# A minibinder against a Desulfallaceae DUF3231 family protein

Target, a DUF3231 family protein from Desulfallaceae: MVQIFNFHIGRADKAEPSVLSAGEAYILWNNILTRYDNIEKTQFYLNLIHDPDFKYFAAKGLKDTLERQVVELEKLMEKYKLPLPYRPPQSISLQVDSEVLNDRYMFRDIMSGIENLMTILTHTVRTYVTNDVLRGLAIKNLHTEIEIYDDMCKFGKLKGWLVPPPMK

Starting design, a minibinder of 68 residues: SRARRLYDRLINDPDRYPDPDDFSSDFFYVRIQQTRPARGDGDDVDFSDDEVERFRRLAARRADLLLQ

The site is a helical surface formed by two stretches of the target, roughly L46 to D64 and F155 to K159. Target Y56, F57, F155 and L158 offer aromatic and aliphatic surface, with the charged D51, D53, K60, D64 and K159 nearby. The binder meets them with its second and third helices.

All structures here are computed, as is every judgment of whether a mutation strengthens, weakens or preserves binding; nothing is measured. Each variant is built on, and compared with, the best design so far, called the reference. Its mutations carry forward only if it becomes the new reference.

## The face around target D53 and Y56

The first variant combines F23L, R31Y and A59L. In the starting design, binder F23 grazes target Y56, binder R31 forms a salt bridge with target D53, and binder A59 rests on target P52 and Y56. In the model, the combination appears to impair binding severely. The binder shifts, and its Y31 hydrogen bonds to target D53 and K159 while packing against F57, F155 and L158. However, the salt bridges to target D53 and K60 both disappear, which may outweigh those gains. No one mutation can be singled out.

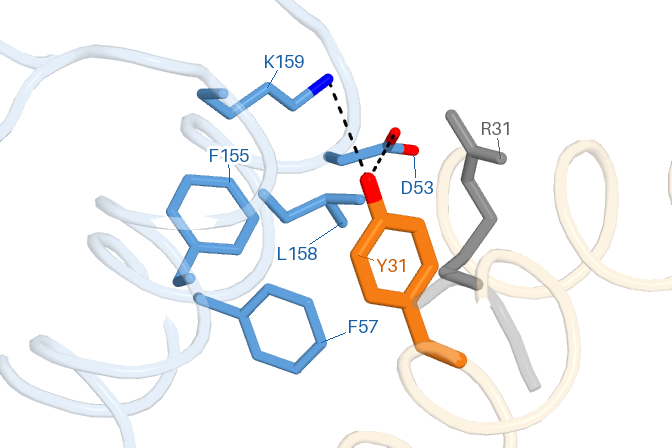
R31Y beside target D53, F57, F155, L158 and K159, with the old side chain in gray, the new one in orange and target residues in blue. In every panel, a dashed line is a polar contact in that particular model; the text follows the consensus of the predictions, so the two can differ.

Next come F28M, A60I and L67A. Binder F28 nestles among target D53, Y56, F57 and F155, binder A60 just reaches target P52, and binder L67 lies against target L46 and A59. With these mutations in place, predicted binding is far weaker than for the reference. No reliable bound arrangement emerges, possibly because both helices give up hydrophobic packing at once.

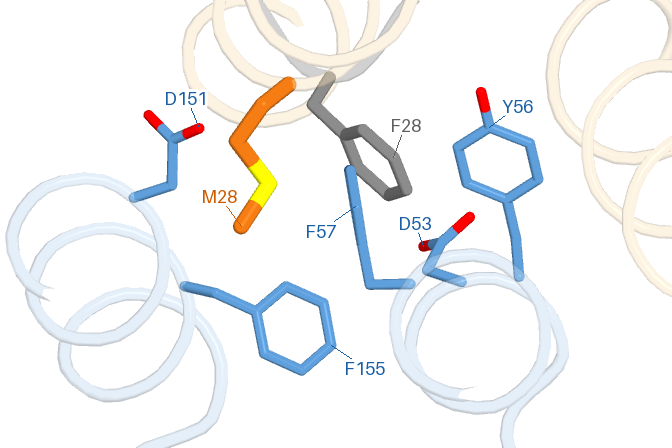
F28M with target D53, Y56, F57, D151 and F155.

F27H alone changes a binder ring that leans on target Y56. With it, the binder is expected to hold the target much less firmly. It can no longer be placed with confidence, which suggests that a smaller, more polar ring is a poor partner for the tyrosine.

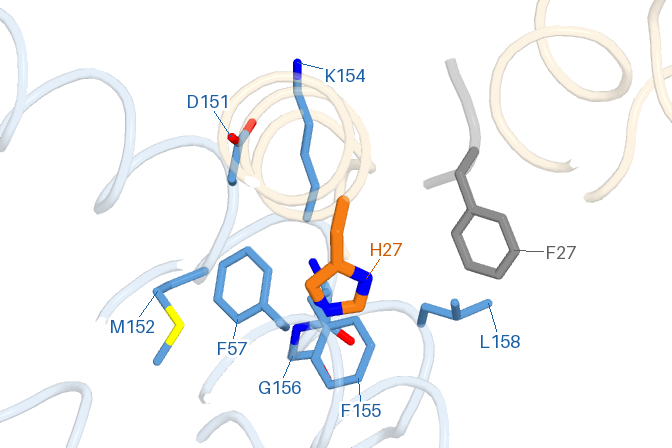
F27H laid onto the reference pose, with target F57, D151, K154, F155 and L158.

T35F, A59R and R62L replace binder T35, which touches target L158, binder A59, on target P52 and Y56, and binder R62, also on Y56. In silico, the set should lower affinity sharply. The complex is too uncertain for its contacts to be read. One possibility is that arginine cannot fit where alanine sat close against the target.

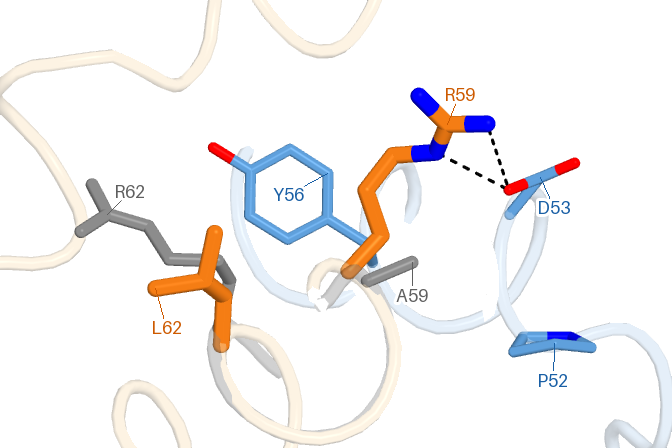
A59R and R62L with target P52, D53 and Y56.

R31H, I32Y and L66K alter the binder's salt bridge to target D53, a contact with target L158, and a leucine lying across target Y56, A59, K60 and K63. Checked computationally, this looks like a major downgrade, with no dependable docking. Putting a lysine beside two target lysines could be costly, as could losing the salt bridge.

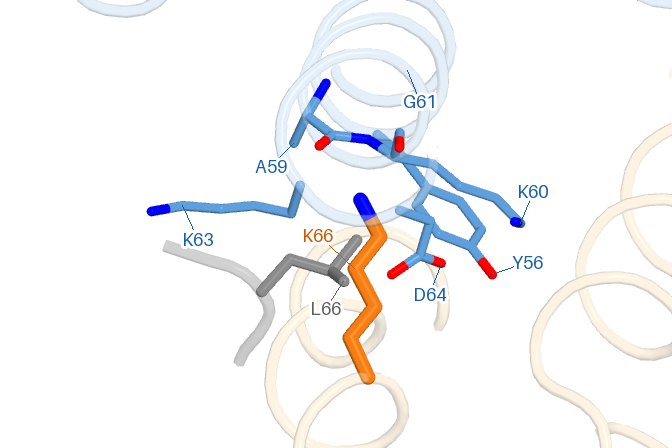
L66K laid onto the reference pose, near target Y56, A59, K60, K63 and D64.

P20Q, F27Y and R62A change binder P20, which brushes target K60, and two binder residues that contact target Y56. The bottom line is much poorer predicted binding. The model finds no convincing placement. Disturbing two partners of Y56 together is a plausible cause, though the three effects cannot be separated.

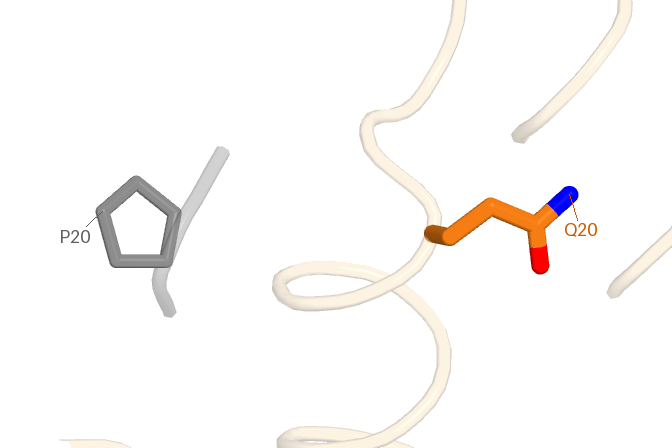
P20Q laid onto the reference pose, with no target residue close enough to draw.

## Along the target helix from L46 to D64

L67I swaps the binder leucine on target L46 and A59 for its isomer. In the prediction, this appears to impair binding greatly. Binder I67 keeps target L46 but loses target A59, and binder F28 loses its contacts with target D53 and Y56. Branching nearer the backbone may change how the helix seats, with effects across the interface.

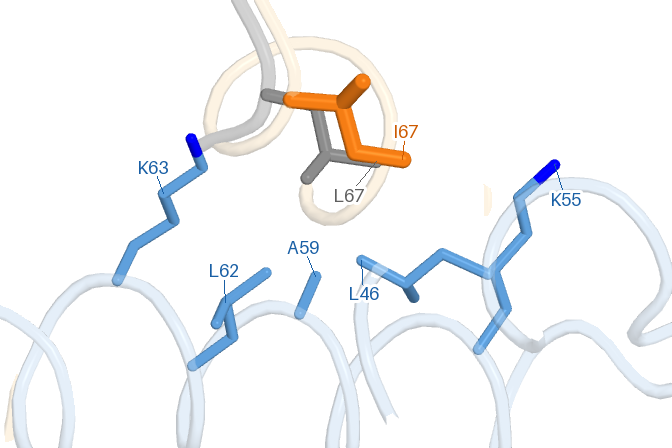
L67I with target L46, K55, A59, L62 and K63.

S24A removes the hydroxyl from a binder residue resting against target K60. With S24A in place, predicted binding is stronger than for the reference, and this variant becomes the new reference. Binder A24 touches the same lysine, so the contacts do not explain the gain. Alanine may stabilize helix 2, or better suit the aliphatic part of K60.

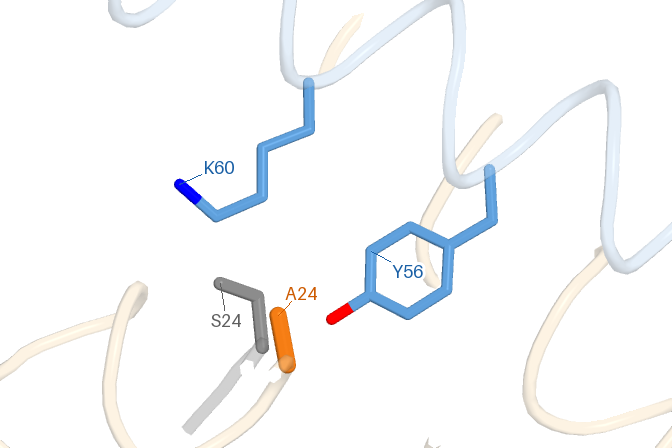
S24A with target Y56 and K60.

F27V replaces the binder ring on target Y56 with a short, branched side chain. The modelled binder holds the target far less firmly and has no well-defined position. Together with F27H, this suggests that the position needs both the reach and the nonpolar face of phenylalanine.

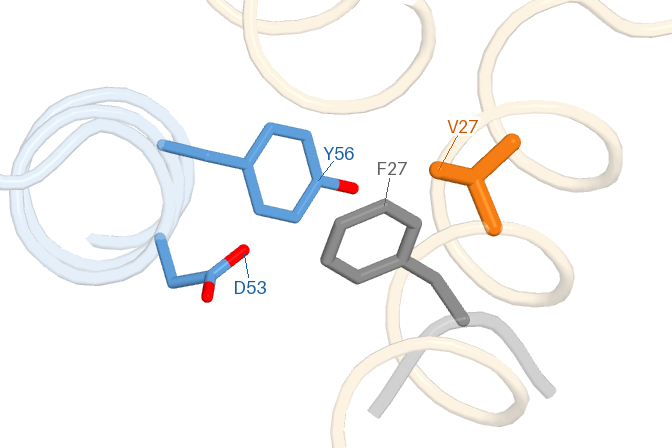
F27V with target D53 and Y56.

D21E lengthens the binder acid that pairs with target K60 and lies near the like-charged target D64. In silico, it should lower affinity. Both the salt bridge and the proximity to D64 persist, so the contacts offer no explanation. The more flexible side chain may simply cost more to hold in place.

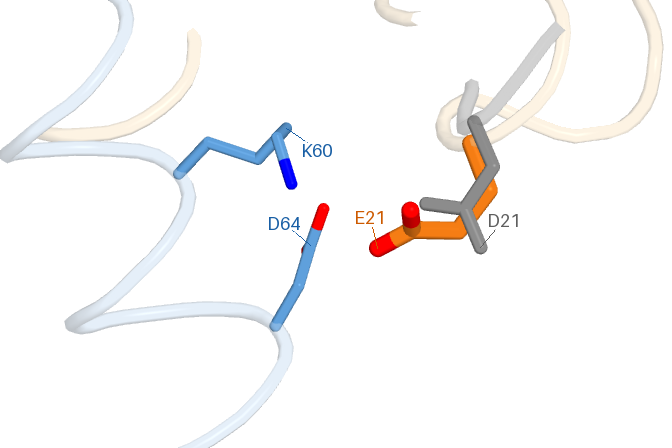
D21E with target K60 and D64.

Another variant joins D21E to F28A and L66I. Binder D21 pairs with target K60, binder F28 sits on target Y56, F57 and F155, and binder L66 spans target Y56, A59, K60 and K63. Checked in silico, the trio looks like a steep downgrade. No trustworthy complex is obtained. D21E alone does less harm, so the missing ring, the reshaped leucine or both probably add to the loss.

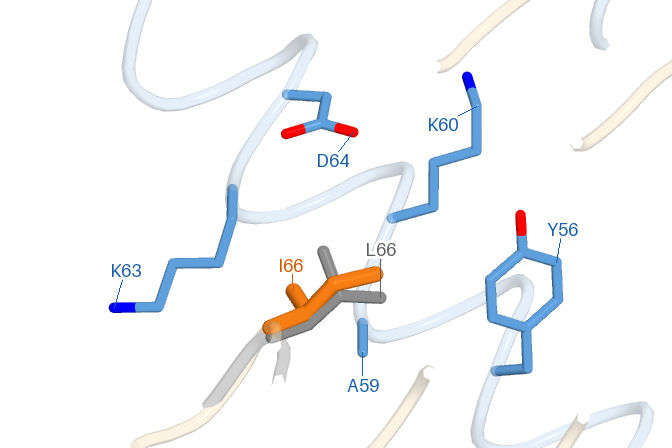
L66I with target Y56, A59, K60, K63 and D64.

L66Q puts a polar amide in place of that same binder leucine on target Y56, A59, K60 and K63. The computed verdict is poorer binding. Binder Q66 keeps these partners except K63. Binder L67 also loses target L46, while binder A59 gains target D53. Glutamine seems to fit the space but to replace leucine's nonpolar packing only in part.

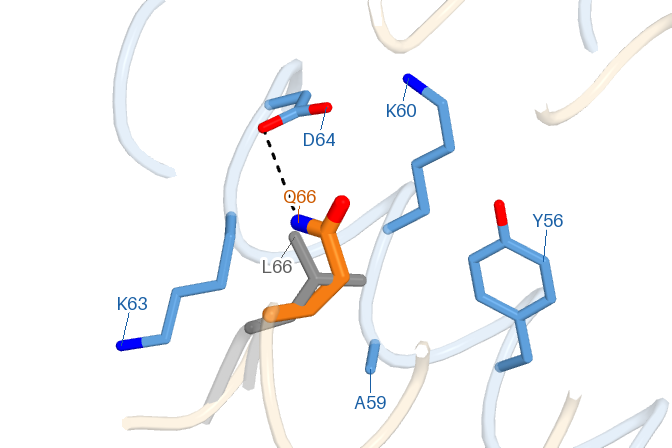
L66Q with target Y56, A59, K60, K63 and D64.

A24D introduces an acid where the binder's alanine meets target K60. In the model, it appears to impair binding severely. This happens even though binder D24 gains a salt bridge to K60 and a hydrogen bond to target Y56. Elsewhere, binder R56 loses its salt bridge to target D51. The cost of partly burying a carboxylate, along with aspartate's low helix propensity, may exceed the value of the new bonds.

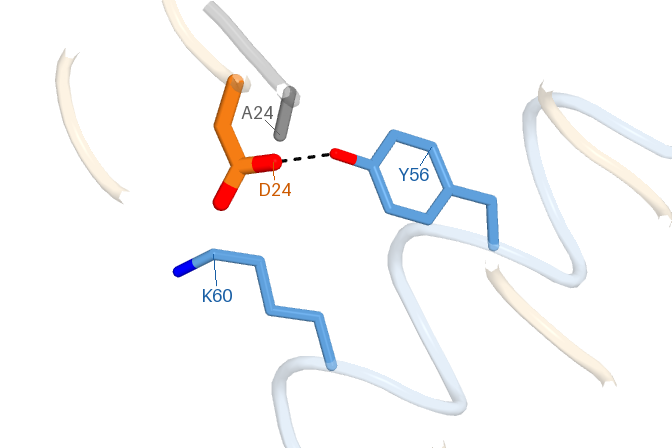
A24D with target Y56 and K60.

L66F brings an aromatic ring to the binder position covering target Y56, A59, K60 and K63. With it in place, computed binding is far weaker than for the reference, and the binder's placement becomes uncertain. Since glutamine does less damage here, the bulk and rigidity of the ring are likely problems.

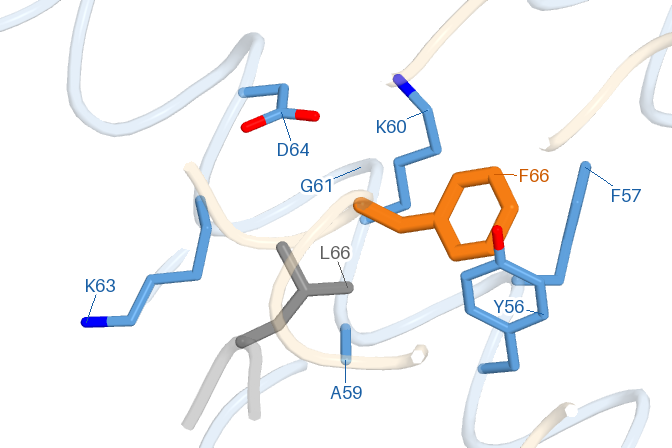
L66F laid onto the reference pose, near target Y56, F57, A59, K60, K63 and D64.

## The borders of the site and the aromatic patch

A24K, T35R and R56L change binder A24, on target K60, binder T35, on target L158, and binder R56, which in this reference touches target P52 and forms salt bridges with target D51 and D53. With all three, the binder is predicted to hold the target much less firmly. It settles into no clear position. The new positive charges may be repelled by target K60 and K159.

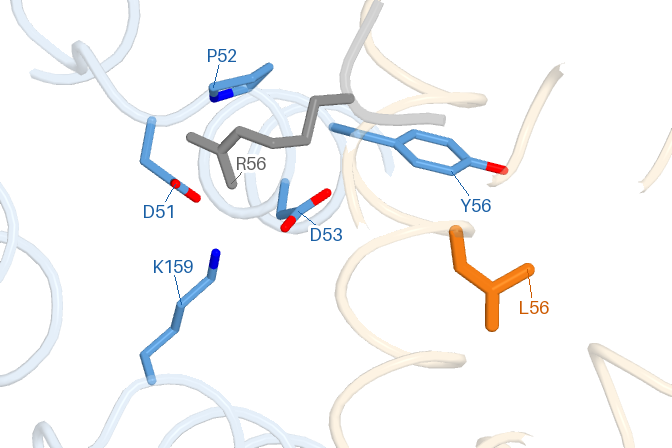
R56L laid onto the reference pose, with target D51, P52, D53, Y56 and K159.

L67Q makes the binder's contact with target L46 and A59 polar. In silico, it should lower affinity substantially. Binder Q67 stays on L46 and hydrogen bonds to target N47, and binder F23 gains packing against target Y56. As with L67I, however, the contact from position 67 to target A59 is lost, suggesting that leucine's value lies in spanning both partners.

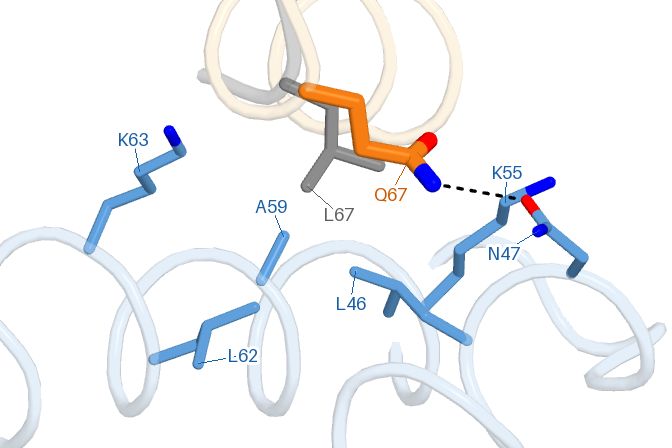
L67Q with target L46, N47, K55, A59, L62 and K63.

P20S, R56D and R62K come together. Binder P20 only skims target K60 and D64, and binder R62 lies on target Y56. Binder R56 touches target P52 and pairs with target D51 and D53, but sits near the like-charged target K159. Checked computationally, the set looks like an upgrade, and it becomes the reference, with S24A retained.

Binder S20 hydrogen bonds to target K60 and D64, binder D56 keeps target P52 without the salt bridges, and binder K62 stays on target Y56. Binder F23, F27 and R31 gain packing against target Y56, D53 and L158, respectively. The new hydrogen bonds, the added packing and relief of repulsion near K159 could all contribute, but no variant isolates any of these mutations.

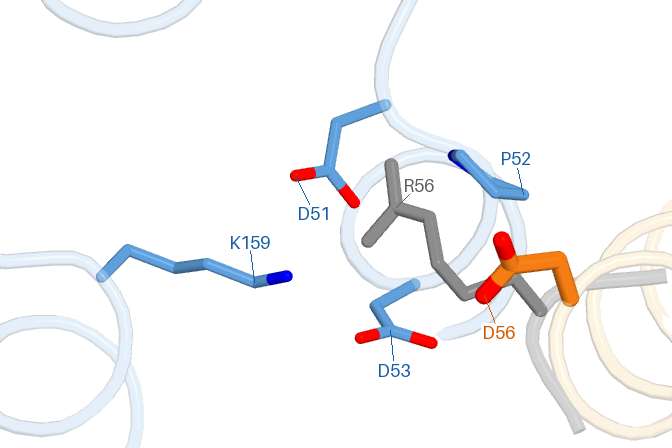
R56D with target D51, P52, D53 and K159.

D21A, F28A and R31K alter the binder's salt bridge to target K60, its ring on target D53, Y56, F57 and F155, and its arginine on target D53 and L158. The bottom line is far poorer predicted binding. Binder K31 preserves the packing and the D53 salt bridge, but A21 makes no lasting contact and A28 scarcely reaches target F57. Binder S20 also loses its hydrogen bond to target K60, and binder A59 comes off target Y56. The two truncations to alanine seem the likeliest causes, in unknown proportion.

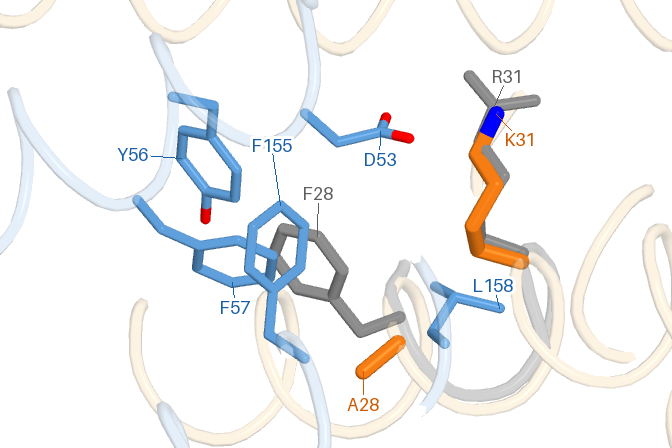
R31K and F28A with target D53, Y56, F57, F155 and L158.

## The whole interface

The best design overall carries P20S, S24A, R56D and R62K. It is predicted to bind far better than the starting design, and its interface is modelled with confidence.

Final sequence: SRARRLYDRLINDPDRYPDSDDFASDFFYVRIQQTRPARGDGDDVDFSDDEVERFDRLAARKADLLLQ

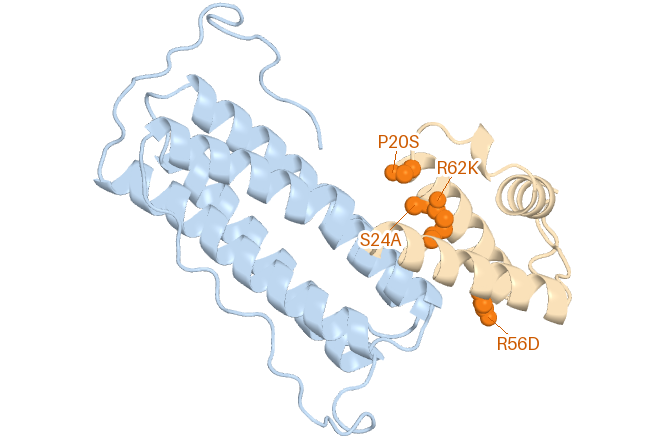
The final complex, with the target in pale blue, the binder in pale orange and the side chains that differ from the start as orange spheres.

The predictions favor a binder that surrounds target Y56 with closely fitted, mostly nonpolar side chains. On helix 2, that means phenylalanine at 27 and probably at 28, which also reaches target F57 and F155 but is only ever changed alongside other positions. On helix 3, it means leucine at 66 and 67, both against target A59. Binder A59 and A63 supply small side chains where this helix passes Y56, and binder I32 and T35 cover target L158, though none of these four is tested alone.

Around that core, the predictions favor alanine at binder 24 and aspartate over glutamate at binder 21, both facing target K60. The best design also keeps binder R31 paired with target D53, and binder S20, D56 and K62 are supported as a set. The changes to avoid are a smaller or more polar residue at 27, a charge at 24, and a polar or differently shaped residue at 66 or 67. An extra hydrogen bond or salt bridge is not enough to improve predicted binding when it replaces a well-fitted nonpolar side chain.